User: What surface does this minibinder cover on its target, phosphoribosyl-AMP cyclohydrolase from Solibacter usitatus?

Target: MNLDFAKSDGLVTAVIQDHASGRVLMVGYMNQEAFNKTVETGFATFWSRSRKKLWLKGESSGHRLVVKEISTDCDLDAVLVKVEAQGPGVCHEGYESCFFRRLDAGEWKVADNPTYDPGAVYGGKS

Starting binder: SMSAREAIERALRALGATVDDLTPEQLARLMRRLERAQEAGGMTDEEFYRFALDLVSWILYHDDDQ

Folding the sequences together gives this model.
């Protein structure tokens, strides 16, 4: 399959979704090399624009994103990667998803409880 | 045993970065997250370092809304 990497400076948007729950976990970017690594290894691998190198999420900790399914959009410029997330949660701030704030009455409010930090403060703060 | 700050600095060196690559807020959040994980127990120093490396890698490599 030929994704349209040329459209956005060699990148496609990668939307990471939990396979079991359907929850969107994070968004990243993939160039051709990152996408090929993702398919070849079965672990979601991204391209870091800021560091100009491949980034395999969870490589050191073992908290990898195990690929279950990959879909693309009608323009072939984004991928939806359904994963089984290994470990307590995807977000480095200690939530299952990076989408843990919800717009509520014009304000961004924390809408989830932290997942990884035993004894962690309860919802609303982390 | 390894402190949270020690783990962060070691992770930064392994990634070719320095503390100057983190904002004060990023560093504070990393410290809090790692100290809580350490208080929970159950990790060797190596496991704690690898967890710290994963968190620091995220901050450095995940694009910050470019």

Advisor: It covers target strand residues M26 and W55, the loop at R49 to R51, a short helix around S60, and loops carrying H92 and Y116. The binder's third helix supplies most contacts. All structures and outcomes here are computed, by predicting each complex and scoring its interface, rather than measured. Each step is compared with the parent, the best design so far.

User: What does F51Y do in the binder's third helix?

Advisor: It probably scores below the parent. The phenylalanine rests against target H63 and Y116. Tyrosine adds only a hydroxyl, but no reliable pose emerges to explain its effect.

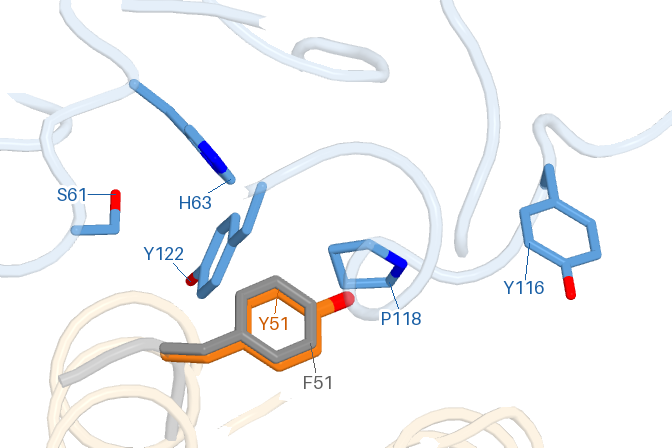
F51Y near target H63 and Y116, with the old side chain gray, the new one orange and target residues blue. Only one of the repeated predictions is pictured each time, with dashes for its possible hydrogen bonds; the text counts only contacts that most of the models share.

User: And R50A, next door?

Advisor: This too probably scores below the parent. The arginine lies against target S60 and hydrogen-bonds to it through its own backbone. Alanine may give up that packing, though its placement is uncertain.

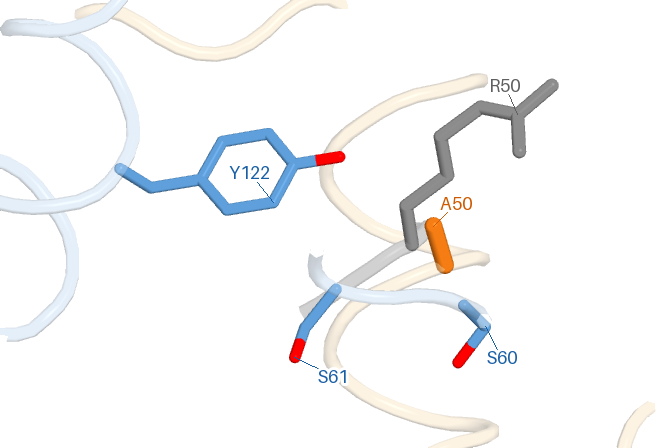
R50A with target S60, S61 and Y122.

User: What about R33W, D54H and L60E together?

Advisor: They score far below the parent. Originally, binder R33 hydrogen-bonds to the target's H92 backbone, binder D54 pairs with target K57, and binder L60 touches target R51. Without a dependable new pose, no single substitution can be blamed.

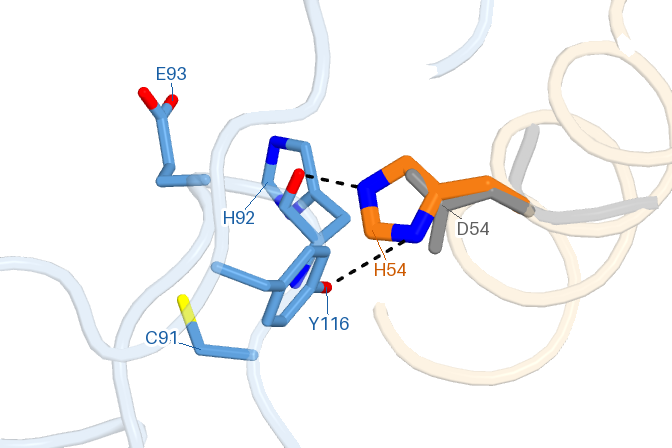
D54H, with the old binder laid onto the new pose, near target H92 and E93.

User: How do R33H and R36E in the second helix fare with R50H?

Advisor: They score about level with the parent. The arginines' bonds to target H92, D117 and S60 give way to hydrogen bonds with E93, Y116 and S61 as the binder shifts, apparently an even trade.

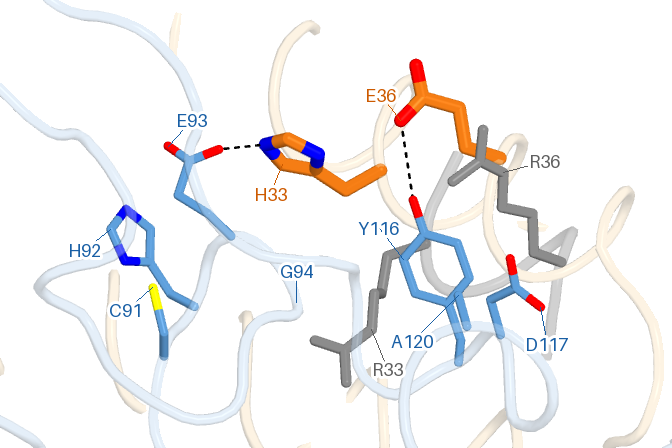
R33H and R36E with target H92, E93, Y116 and D117.

User: And R33A, Y61I and Q66S?

Advisor: That step scores below the parent. Binder Y61 nestles among target S48, R51, K53 and W55, whereas the binder's terminal Q66 hardly engages. Losing the ring or the arginine could matter, but the variant cannot be placed reliably.

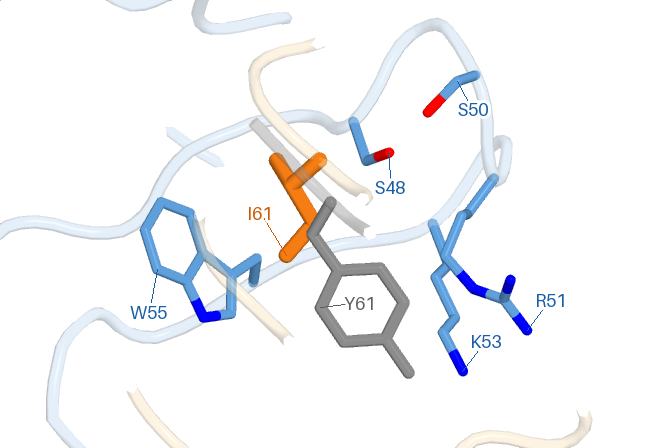
Y61I with target S48, R51, K53 and W55.

User: What happens with F51I and Y61T?

Advisor: The pair scores far below the parent. Smaller, beta-branched residues replace the rings that meet target Y116 and W55. They may both cover less surface and suit a helix less well, though there is no trustworthy pose to check.

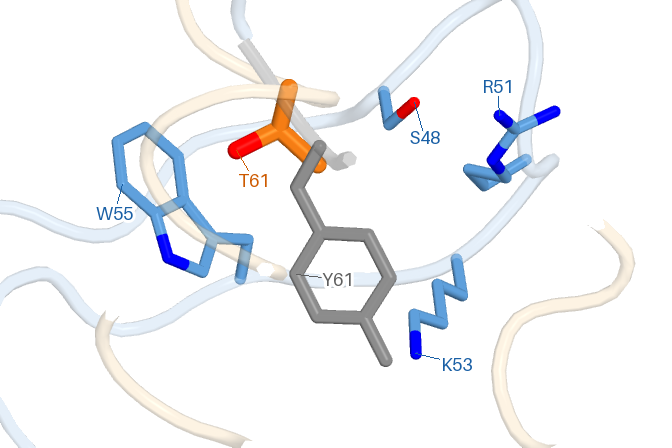
Y61T beside target S48, R51, K53 and W55.

User: What about S57F in the third helix?

Advisor: It roughly ties with the parent. Serine only grazes target W55, while phenylalanine lies against W55, L56 and K57. The binder shifts and loses hydrogen bonds to target S60 and H92, perhaps cancelling the added packing.

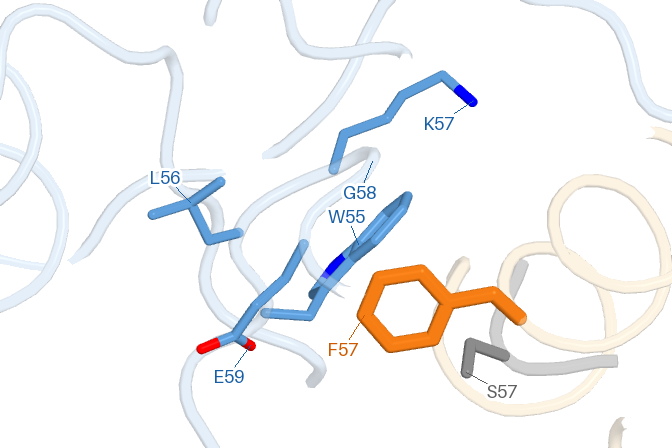
S57F with target W55, L56 and K57.

User: And F51Y combined with S57E?

Advisor: This scores far above the parent, and both substitutions are carried forward. The glutamate lies along target K57 and hydrogen-bonds to W55 and the G58 backbone. In the shifted pose, the tyrosine meets target G94 and Y116. Since F51Y alone probably hurts, the glutamate's polar contacts are the likelier cause, although the two may cooperate.

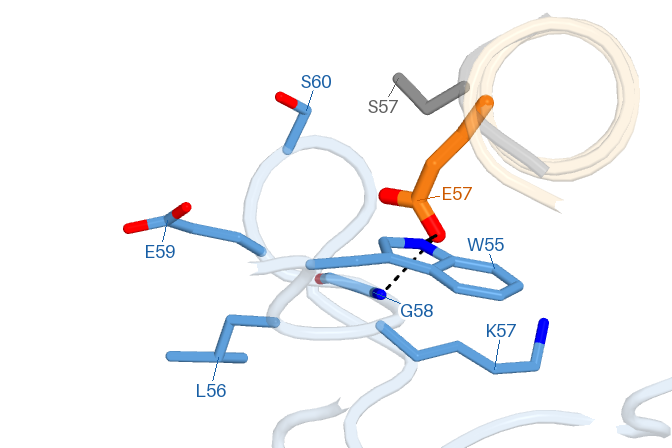
S57E with target W55, K57 and G58.

User: What do M43I, Y51H and L55Y do?

Advisor: They score much like the new parent. Binder loop position 43 loses its faint touch on target Y116. The histidine meets target P88 instead of G94 and Y116, while the new tyrosine keeps leucine's contact with target H92 and adds G94. Packing seems merely redistributed.

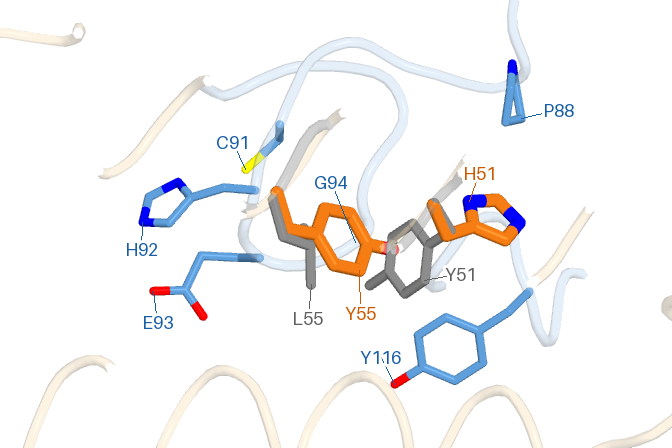
L55Y and Y51H with target P88, H92 and G94.

User: And L55S alone?

Advisor: It scores above the parent and is kept. Leucine presses against target H92, which serine scarcely reaches, while binder A40 and M43 gain contact with target Y116. The smaller residue may let the binder settle better elsewhere.

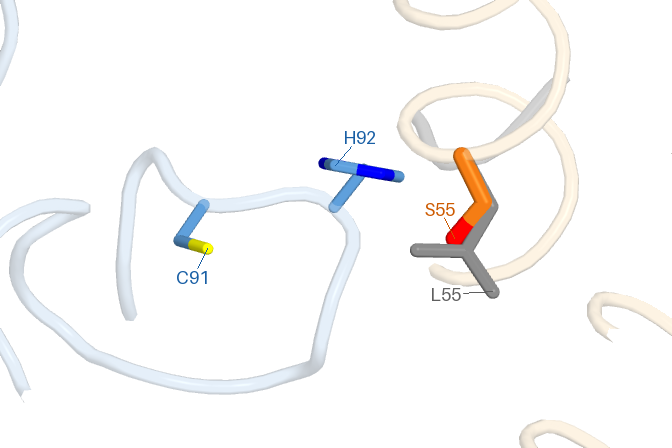
L55S beside target C91 and H92.

User: How about R36K, A37W and E57L?

Advisor: Together they score below the parent. The lysine engages target Y116 more closely, and the tryptophan reaches beyond it to P88, P118 and Y122. Leucine still touches target W55 but cannot make glutamate's hydrogen bonds. That loss, or the accompanying shift, may outweigh the extra packing.

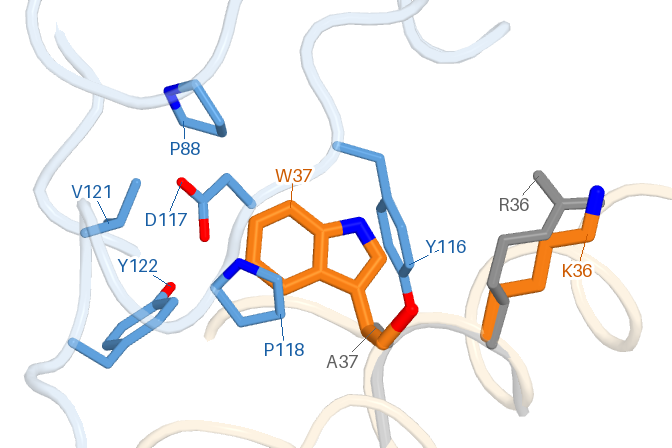
A37W and R36K, with the old binder laid onto the new pose, near target P88, Y116 and Y122.

User: What of L15S in the first helix, with Q66I?

Advisor: The score is essentially unchanged. Either residue at binder position 15 only brushes target S60. The isoleucine gains contact with target S50, while binder D21 loses its salt bridge to target R51. Neither substitution is kept.

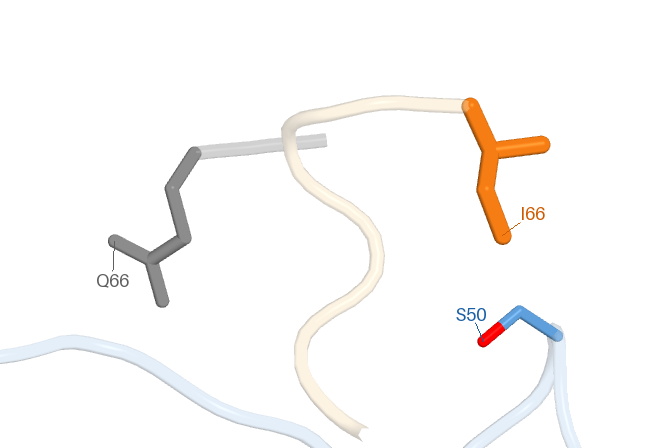
Q66I, with the old binder laid onto the new pose, beside target S50.

User: And L60E with H62W, around the third helix's end?

Advisor: That step scores far below the parent. Glutamate replaces leucine's packing against target R51 with a salt bridge, as binder D21 loses its own. Tryptophan keeps histidine's contact with target W55 and adds G28 and S50. These contacts don't readily explain so large a drop.

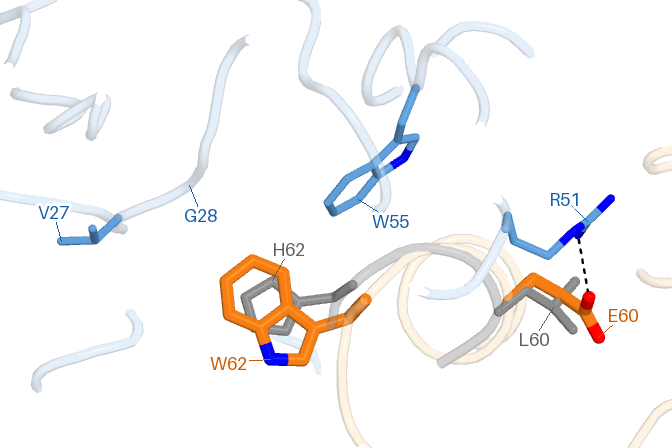
H62W and L60E with target G28, R51 and W55.

User: What about D21E, R33A and W58F?

Advisor: They score above the parent, and all three carry forward. The loop glutamate preserves the salt bridge to target R51, and alanine largely withdraws from target E93. Phenylalanine stays among target M26, W55, H92 and C98, without tryptophan's hydrogen bond to H92. Binder Y51 and S55 gain hydrogen bonds to the target backbone there, so smaller side chains may allow a closer fit, though no substitution is tested alone.

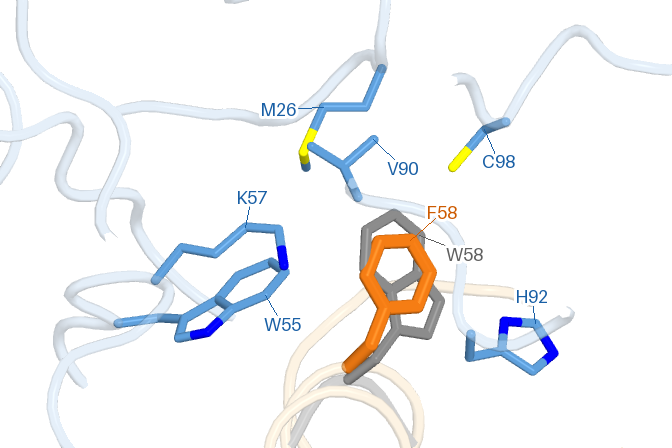
W58F among target M26, W55, H92 and C98.

User: What does Y61A do?

Advisor: It probably scores below the parent. Alanine retains the backbone hydrogen bond to target S48 and contact with W55, but loses packing against S48, R51 and K53. The ring likely helps fill that space.

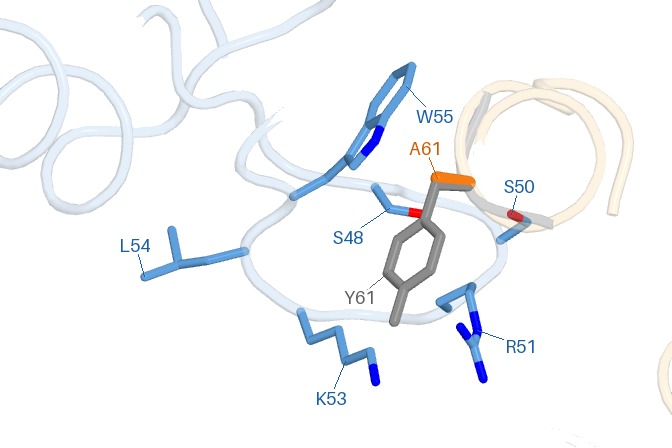
Y61A with target S48, R51, K53 and W55.

User: And E57Q?

Advisor: Glutamine scores below the parent. Though similar in size, it keeps only the packing against target W55, losing contact with K57 and the hydrogen bonds to W55 and G58. This suggests the carboxylate itself matters, accepting hydrogen bonds beside a positive lysine.

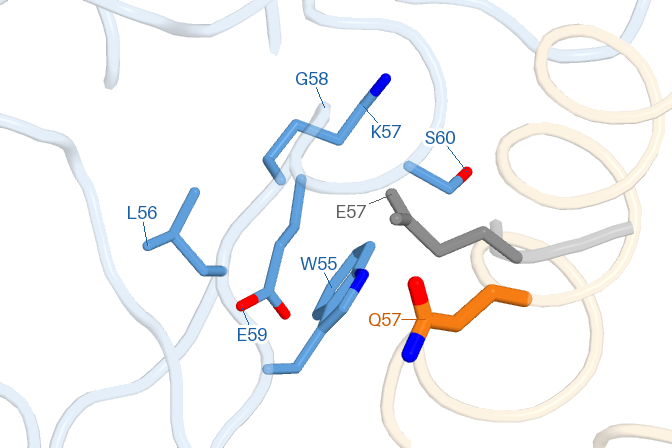
E57Q with target W55, K57 and G58.

User: Which design comes out best overall?

Advisor: The one carrying D21E, R33A, F51Y, L55S, S57E and W58F. It scores far above the start, with a confidently predicted interface.

Final binder: SMSAREAIERALRALGATVDELTPEQLARLMRALERAQEAGGMTDEEFYRYALDSVEFILYHDDDQ

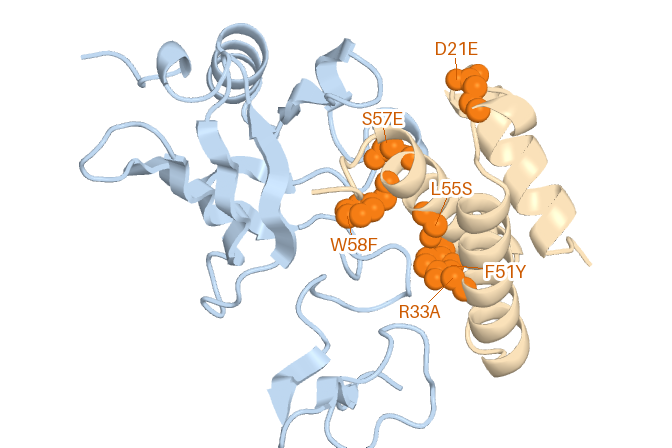
The final complex, with the target pale blue, the binder pale orange and side chains that differ from the start as orange spheres.

User: So what does this target want from a binder?

Advisor: The predictions favor a third helix combining acidic and aromatic side chains. Glutamate at binder position 57 suits target W55, K57 and G58, while binder D54 hydrogen-bonds to target S61 and H63. Binder F58 fills the patch around target M26 and C98, and binder Y61 probably needs its ring between target R51 and W55. Near target H92, the models favor a small serine at binder position 55, alongside a Y51 that appears to depend on its context. The binder's acidic E21 and D63 pair with target R51 and R49.

The predictions argue against replacing binder E57 with glutamine, shrinking Y61, or combining L60E with either H62W or R33W and D54H. Extra bulk that adds contacts does not by itself improve predicted binding.